Mutating a minibinder against a Rieske domain-containing protein

The target was a Rieske domain-containing protein, or one domain of it.

Target sequence: MAVSQRKPGDINPNDQILIARTDRPGTDYLQYVWVLVCARRNPGGAICGHRYGANGSDFHIRKCPSCQRGAAGLDIEGLL

Starting binder: GSPFSERDERRVAEAFARLYARQPGPLSKWEFLALAVLAAREAAREAGLPVSDSERFDAAISERLRRYAEKLVGMSPANARTWKEMLEELKRRQ

Structure prediction before any mutation:
């Protein structure tokens, strides 16, 4: 079986979206750092919109650092 | 070339308009792209495609949304009517 690859547009169970892959190797040496955006919607339909970096290997369990008390993300300054 | 059909593009534009109208203020580039991803997934669902097959929508949408984002960054969601008119014009010119 081939290893599952992360793709732009993937959404995890906590409504975090993979927006873009960076060229920076992840700190886990397994995948690259990704730019994520929190798409968690309030009852009015507005998304949180918080953006942060994360290793691709952690994506499936990621929670938003801003609205879900998730772990701090990786620095993506300059990758915007 | 984009593999988008005219129907697929209409579905994405309509889904995006519904999502965009619910946002409280001007969108950043990243918020815009996140909404585009949600719109693409809704369009795929409406077309009867598995969510796992949305990859072709994501790639084609990223390029189209880059072009739209230059016109939409900073626009207020209260102007959704104007936004929809712009999208309808772009569809007409295909």
């Amino acid at each position: 079986m081939a290893v599952s690859q992360r793709k732009p547009g993937d959404i995890n169970p906590n409504d975090q979206i993979l927006i873009a892959r960076t060229d920076r190797p992840g700190t886990d040496y397994l995948q690259y750092v990704w730019v994520l955006v929190c798409a968690r919607r309030n009852p009015g339909g507005a998304i949180c919109g918080h953006r942060y970096g994360a290793n691709g290997s952690d994506f499936h369990i990621r929670k938003c650092p801003s609205c879900q008390r998730g772990a701090a993300g990786l620095d993506i300054e300059g990758l915007l | 070339g984009s593999p988008f059909s005219e129907r697929d593009e209409r579905r994405v534009a309509e889904a995006f308009a519904r999502l965009y109208a619910r946002q409280p203020g001007p969108l950043s580039k990243w918020e815009f792209l996140a909404l585009a991803v949600l719109a693409a997934r809704e369009a795929a669902r409406e077309a009867g495609l598995p969510v796992s097959d949305s990859e072709r929508f994501d790639a084609a949408i990223s390029e189209r949304l880059r072009r739209y984002a230059e016109k939409l960054v900073g626009m207020s969601p209260a102007n959704a009517r104007t936004w929809k008119e712009m999208l309808e014009e772009l569809k007409r010119r295909q």

All structures and outcomes here were predicted by computation, and none was measured.

The first trial applied L19M+W30K to the starting binder, the initial incumbent. Binder Leu19 had grazed target Arg41, while Trp30 had rested against target Ile19, Arg51 and Leu80. Relative to the incumbent, predicted binding deteriorated sharply, and the mutations were dropped. The variant could not be placed reliably. A positive lysine beside target Arg51 may have been repelled, though neither mutation was tested alone.

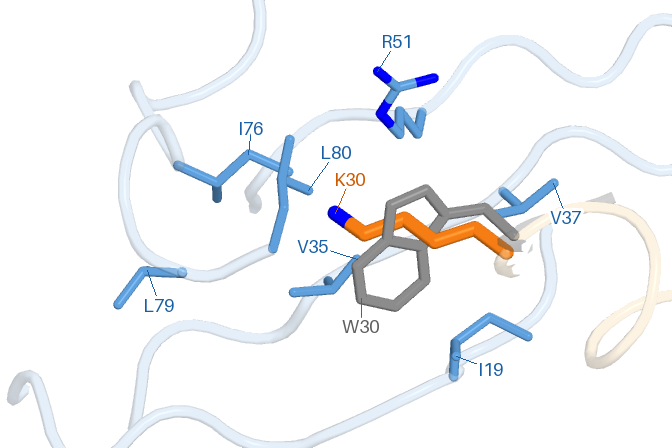
W30K is overlaid on the earlier pose near target Ile19, Arg51 and Leu80, with the old side chain gray, the new one orange and target residues blue. Here and below, any dashes link polar atoms that lie close in one sampled model; the text follows the consensus of the predictions, so the two can differ.

Trial 2 made R22E+R56I. Binder Arg22 had hydrogen-bonded to the backbone of target Gly44 and touched Gly45; binder Arg56 had no lasting contact. This variant was predicted to bind far better and became the incumbent. The pose shifted, Glu22 formed a salt bridge with target Arg41, and binder Leu19 settled against that same arginine. Charge pairing plausibly helped, but Ile56, although it made no steady contact, may have shared the credit.

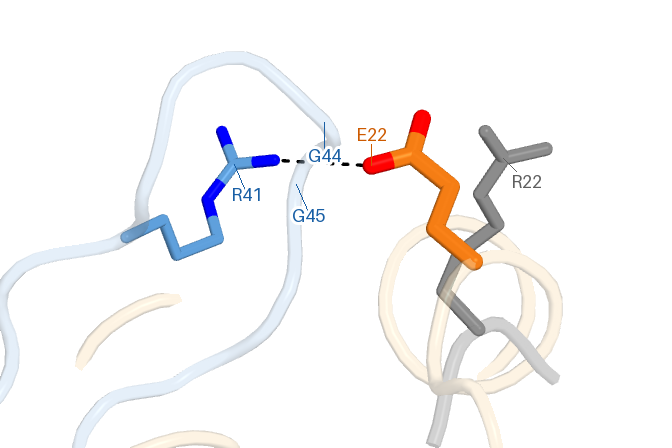
R22E is shown near target Arg41, Gly44 and Gly45, with the old binder overlaid on the new pose.

Trial 3 made E22R+W30K, replacing the partner of target Arg41 and the tryptophan lying on target Ile19, Val37 and Arg51. Judged against the incumbent, the pair conferred greatly diminished predicted binding and was discarded. No dependable pose emerged. Each mutation put a positive charge near a target arginine, so repulsion was a reasonable suspect.

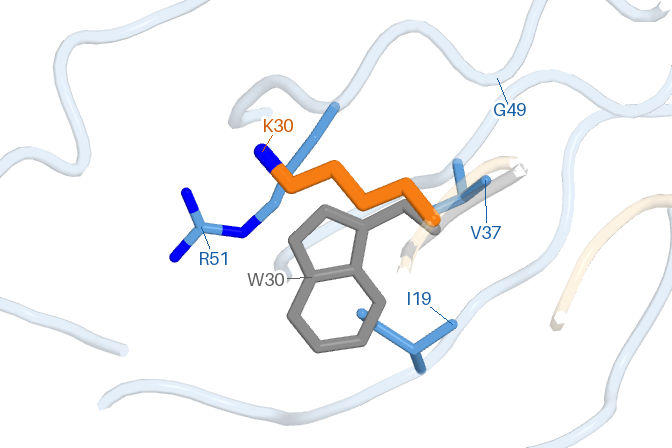
W30K is overlaid on the earlier pose beside target Ile19, Val37, Gly49 and Arg51.

Trial 4, E46R+I56R, changed residues in the binder's second and third helices that had no steady target contact. Modelled binding deteriorated greatly, and the incumbent stood. Neither arginine engaged the target, and binder Asp53 lost its hydrogen bond to the backbone of target Ile11. The contacts did not readily explain so large a loss.

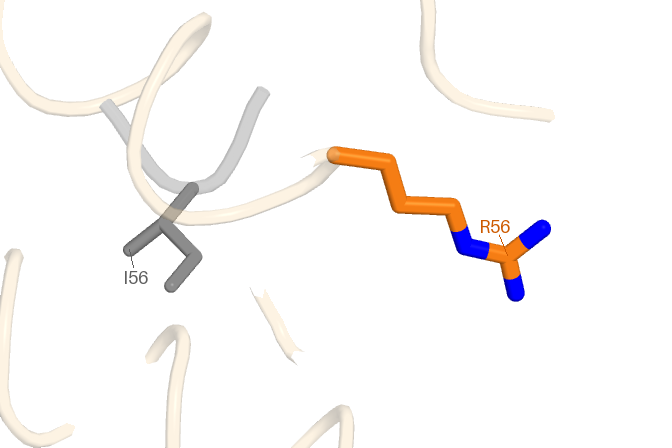
I56R is shown with the old binder overlaid on the new pose and no target residue close enough to draw.

Trial 5 made L33Y+L38D in the second helix, where Leu33 had touched target Ile19 and Leu38 had touched target Ala39 and Arg41. The variant was expected to bind far worse and was set aside. Its placement was uncertain. Tyrosine may have been too bulky, or burying aspartate against target Ala39 too costly.

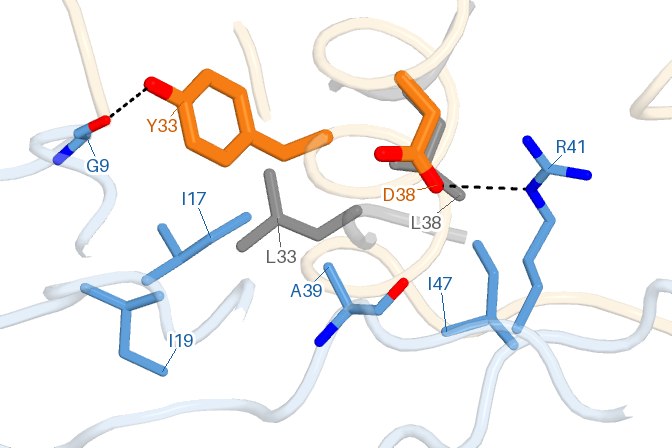
L33Y+L38D is shown with target Ile19, Ala39 and Arg41.

Trial 6 made L33R+L35I, altering binder leucines that had leaned on target Ile19 and Ile47, respectively. Against the incumbent, the pair conferred much weaker computed binding and was not kept. Both new side chains retained those partners, but binder Leu19, Pro24 and Ala34 lost contacts. Arginine probably suited the nonpolar target Ile19 poorly, and the branched isoleucine may have disturbed the helix.

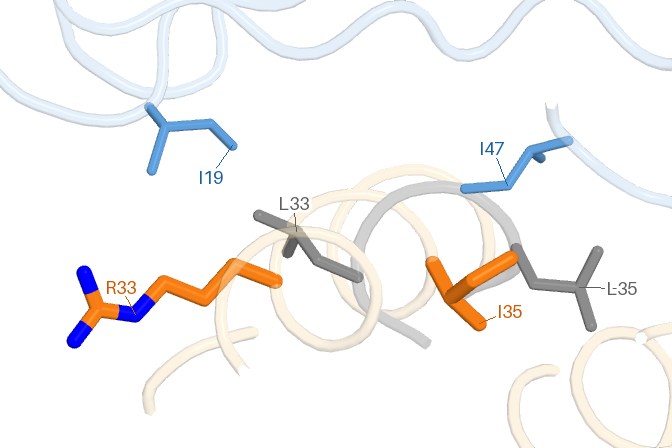
L33R+L35I is shown with target Ile19 and Ile47.

Trial 7 made L35F+E89M. Binder Leu35 had contacted target Ile47, and Glu89, in the last helix, had only brushed target Leu80. Predicted binding deteriorated steeply, leaving the incumbent in place. Phe35 met target Ile47 and Met89 met target Leu80, but binder Gln23 and Pro24 lost their packing against target Ile47 and Ala46. The larger ring may have crowded the neighbouring binder loop.

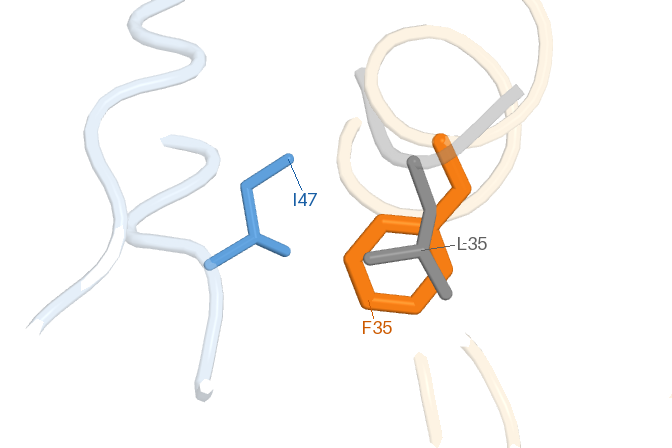
L35F is shown beside target Ile47.

Trial 8 made Q23E+V37I. Gln23, in a binder loop, had hydrogen-bonded to the backbone of target Gly45 and Ile47; binder Val37 had sat against target Ile11 and Ile17. This variant was modelled to bind far worse and was rejected. It found no trustworthy pose. Glutamate lacks glutamine's hydrogen-bond donor, a possible cause, although the extra bulk of Ile37 could also have mattered.

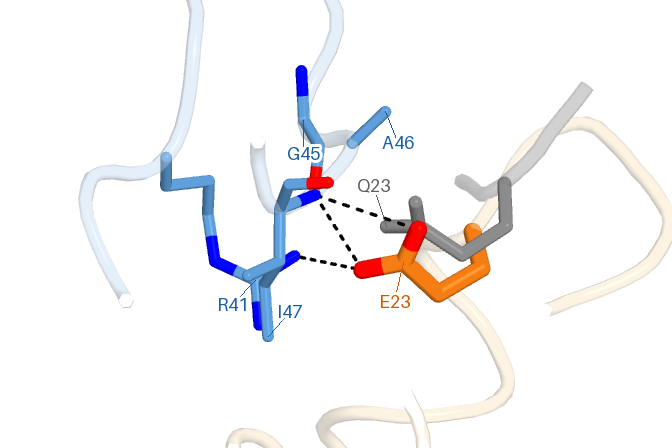
Q23E is shown with target Arg41, Gly45, Ala46 and Ile47.

Trial 9 made L38K+D53L. Binder Leu38 had covered target Ala39 and Arg41. Binder Asp53, in the third helix, had hydrogen-bonded to the backbone of target Ile11 while lying near the like-charged target Asp10. Judged against the incumbent, the mutations conferred diminished predicted binding and were dropped. The binder docked differently, with Lys38 disengaged and Leu53 against target Val35, Ile76 and Leu80. Those new nonpolar contacts apparently did not repay the loss of the original arrangement.

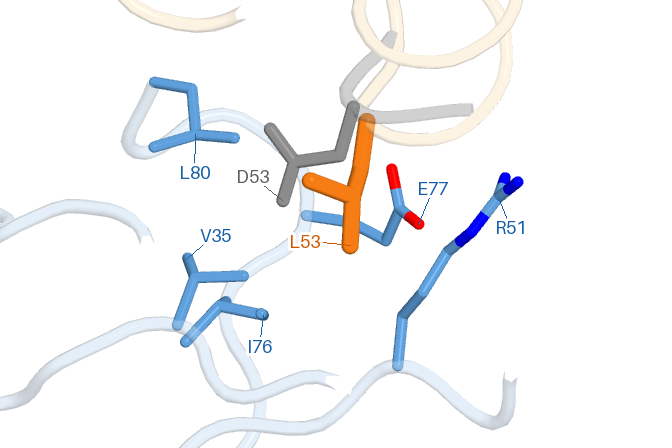
D53L is shown near target Val35, Ile76, Glu77 and Leu80, with the old binder overlaid on the new pose.

Trial 10, D53M+F57G, replaced the same aspartate and binder Phe57, whose ring had lain across target Pro8, Gly9 and Ile17. Computed binding deteriorated greatly, so the incumbent remained. The pose shifted, and both new residues merely skimmed the target. Glycine probably left a gap and loosened the helix, while methionine could not reproduce the hydrogen bond.

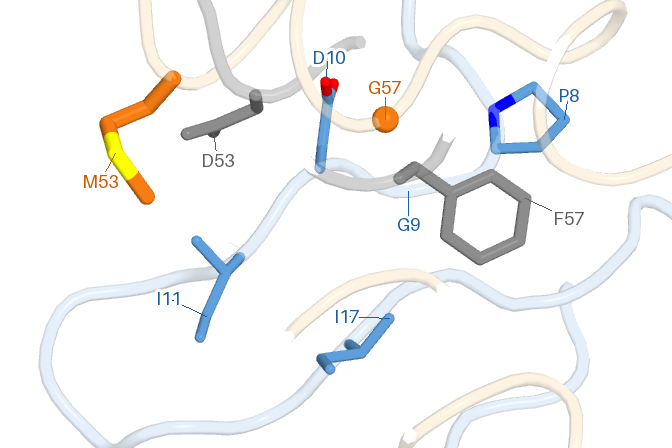
D53M+F57G is shown with target Pro8, Gly9, Asp10, Ile11 and Ile17.

Trial 11 made Q23I+A34I. Binder Gln23 had held the target backbone at Gly45 and Ile47, and binder Ala34 had fitted against target Ala39 and Ile47. The variant was predicted to bind far worse and was discarded. Ile23 hardly reached the target. Ile34 added a contact with target Val37, but binder Leu19 and Leu38 lost theirs. Missing hydrogen bonds, a bulky side chain propping the surfaces apart, or both could have been responsible.

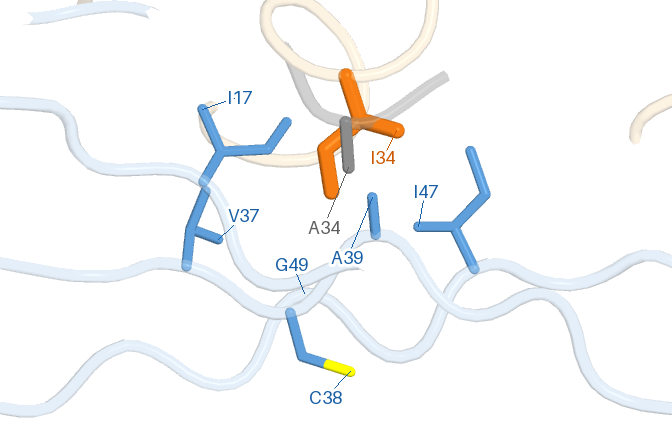
A34I is shown among target Val37, Ala39 and Ile47.

Trial 12 made R41A+F57I. The binder's own Arg41 had formed a salt bridge with target Asp15, and Phe57 had covered target Pro8, Gly9 and Ile17. Compared with the incumbent, the pair conferred much poorer modelled binding and was not retained. No reliable complex was obtained. Alanine could not keep the salt bridge, and isoleucine may have been a poor substitute for a flat ring.

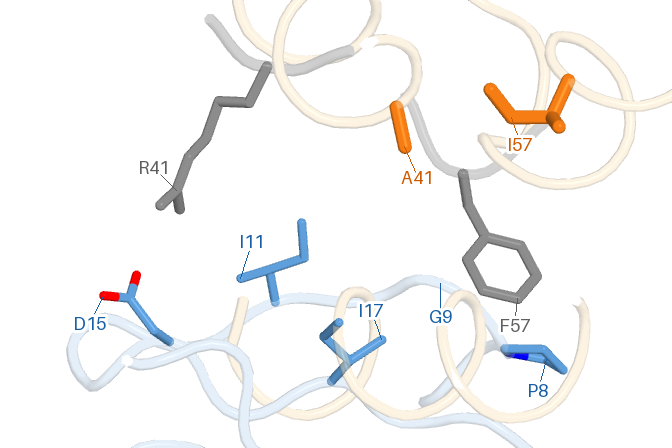
R41A+F57I is overlaid on the earlier pose near target Pro8, Gly9, Asp15 and Ile17.

Trial 13, F32L+Y68R, replaced aromatic residues in the binder's second and fourth helices, neither in steady contact with the target. Predicted binding improved, and this variant became the incumbent. The new residues made no lasting target contact either, so the interface offered no explanation. An effect on the binder's own fold was possible.

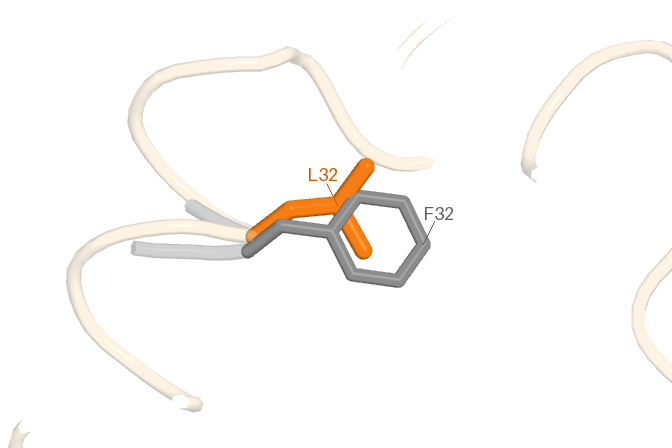
F32L is shown with no target residue close enough to draw.

Trial 14 made W30D+R93Y. Binder Trp30 had lain against target Val37, Arg51 and Leu80; binder Arg93 had touched target Leu80 and hydrogen-bonded to the backbone of Leu79. The variant was expected to bind better and took over as incumbent. Asp30 touched target Val37 and Gly49 and formed a salt bridge with target Arg51, which also paired with binder Glu89. Tyr93 rested on target Ala20 and Leu80. The charge pairs, the tyrosine or both probably helped, even though binder Lys29 now lay near the like-charged Arg51.

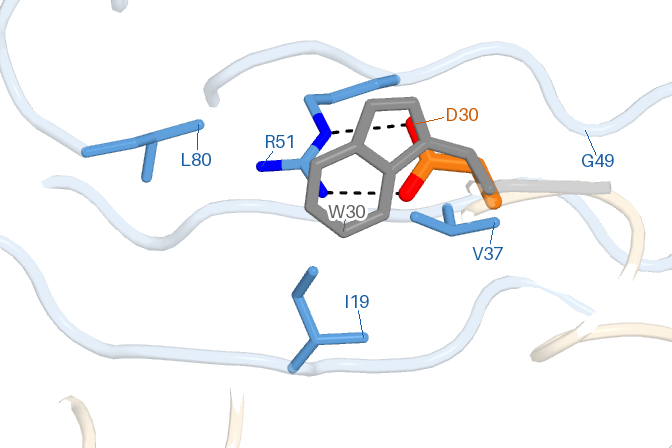
W30D is shown with target Val37, Gly49, Arg51 and Leu80.

Trial 15 made V37M+L90F. Binder Val37 had contacted target Ile11 and Ile17, and Leu90 had just reached target Ile19. Judged against the incumbent, the pair conferred diminished computed binding and was dropped. Met37 extended to target Gly9 and Phe90 pressed on target Ile19, but binder Leu33, Leu38 and Phe57 lost contacts. The larger side chains seemed to displace existing packing.

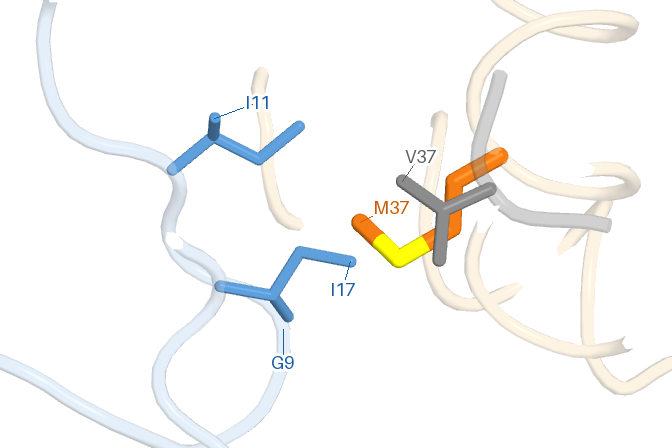
V37M is shown with target Gly9, Ile11 and Ile17.

Trial 16 made L19W+D53F. Binder Leu19 had rested on target Arg41, and Asp53 had touched target Asp10 and bonded to the backbone of Ile11. Modelled binding deteriorated, and the incumbent stayed. Trp19 still met target Arg41 and Phe53 still met target Ile11, but the hydrogen bond was gone, as was some packing by binder Leu33, Val37 and Phe57. Removing the like charge near target Asp10 apparently did not compensate.

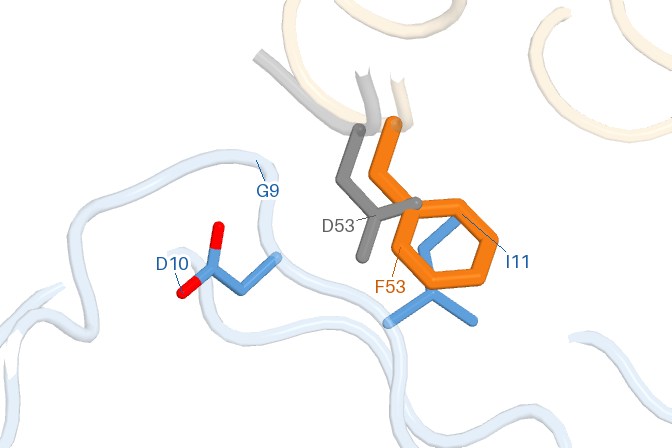
D53F is shown with target Gly9, Asp10 and Ile11.

Trial 17, D30V+L33I, replaced the aspartate paired with target Arg51 and the leucine on target Ile19. The variant was predicted to bind about as well as the incumbent, which was retained. Val30 lay against target Ile19, Val37 and Arg51, and Ile33 kept the leucine's partner. Nonpolar packing may have offset the lost salt bridge, which therefore seemed dispensable.

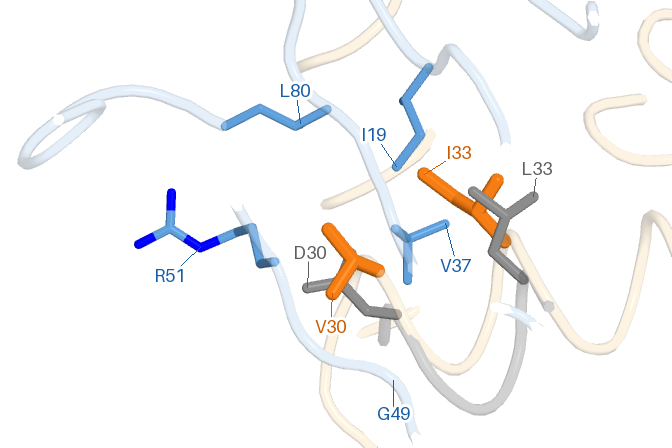
D30V+L33I is shown with target Ile19, Val37 and Arg51.

Trial 18 made L19I+F57L. Binder Leu19 had touched target Arg41, and Phe57 had spanned target Pro8, Gly9 and Ile17. Against the incumbent, the pair conferred greatly diminished predicted binding and was rejected. Binder Ile19 kept its partner, but Leu57 reached only target Gly9, and binder Asp53 lost its hydrogen bond. Losing the broad ring was the likelier cause, though no trial isolated it.

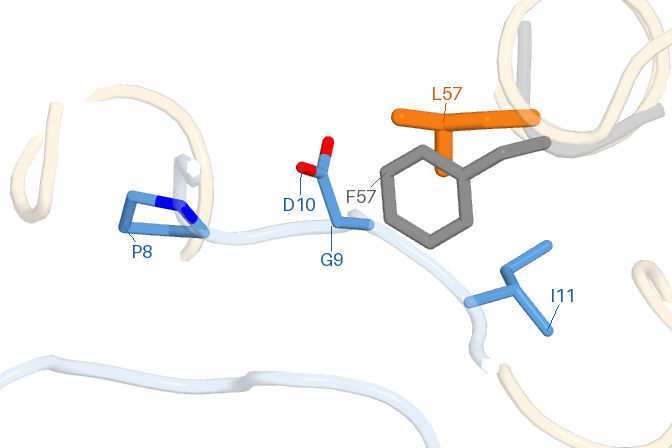
F57L is shown near target Pro8, Gly9, Asp10 and Ile11, with the old binder overlaid on the new pose.

The best design overall was the incumbent from trial 14, carrying R22E+W30D+F32L+R56I+Y68R+R93Y. It was predicted to bind far better than the start, with a confidently modelled interface.

Final binder: GSPFSERDERRVAEAFARLYAEQPGPLSKDELLALAVLAAREAAREAGLPVSDSEIFDAAISERLRRRAEKLVGMSPANARTWKEMLEELKRYQ

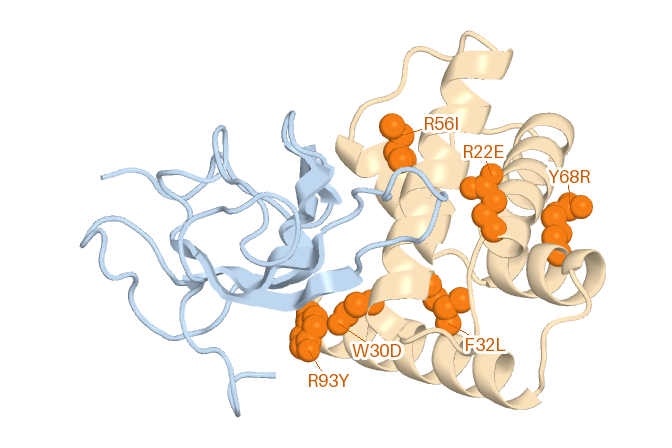
The whole final complex is shown with the target pale blue, the binder pale orange and side chains that differ from the start as orange spheres.

Because mutations came in pairs, the preferences of single positions remained inferences. The predictions favored a binder that answered the target's charges: Glu22 facing target Arg41, Asp30 and Glu89 facing target Arg51, and binder Arg41 facing target Asp15. Valine served about equally at binder position 30 when accompanied by Ile33. They also favored keeping binder Gln23 and Asp53, whose side chains hydrogen-bonded to the target backbone.

Between these polar anchors, the predictions favored modest nonpolar side chains along the binder's second helix: leucine or isoleucine at 33, alanine at 34, leucine at 35 and 38, and valine at 37, together covering target Ile11, Ile17, Ile19, Ala39 and Ile47. The rings of binder Phe57, over target Pro8, Gly9 and Ile17, and Tyr93, over target Ala20 and Leu80, extended that surface. Binder Leu32, Ile56 and Arg68 accompanied gains without steady contact. The changes to avoid, by these predictions, were positive residues at binder positions 22 and 30, charges or added bulk on the nonpolar face, and loss of the Phe57 ring or the hydrogen bonds to the target backbone.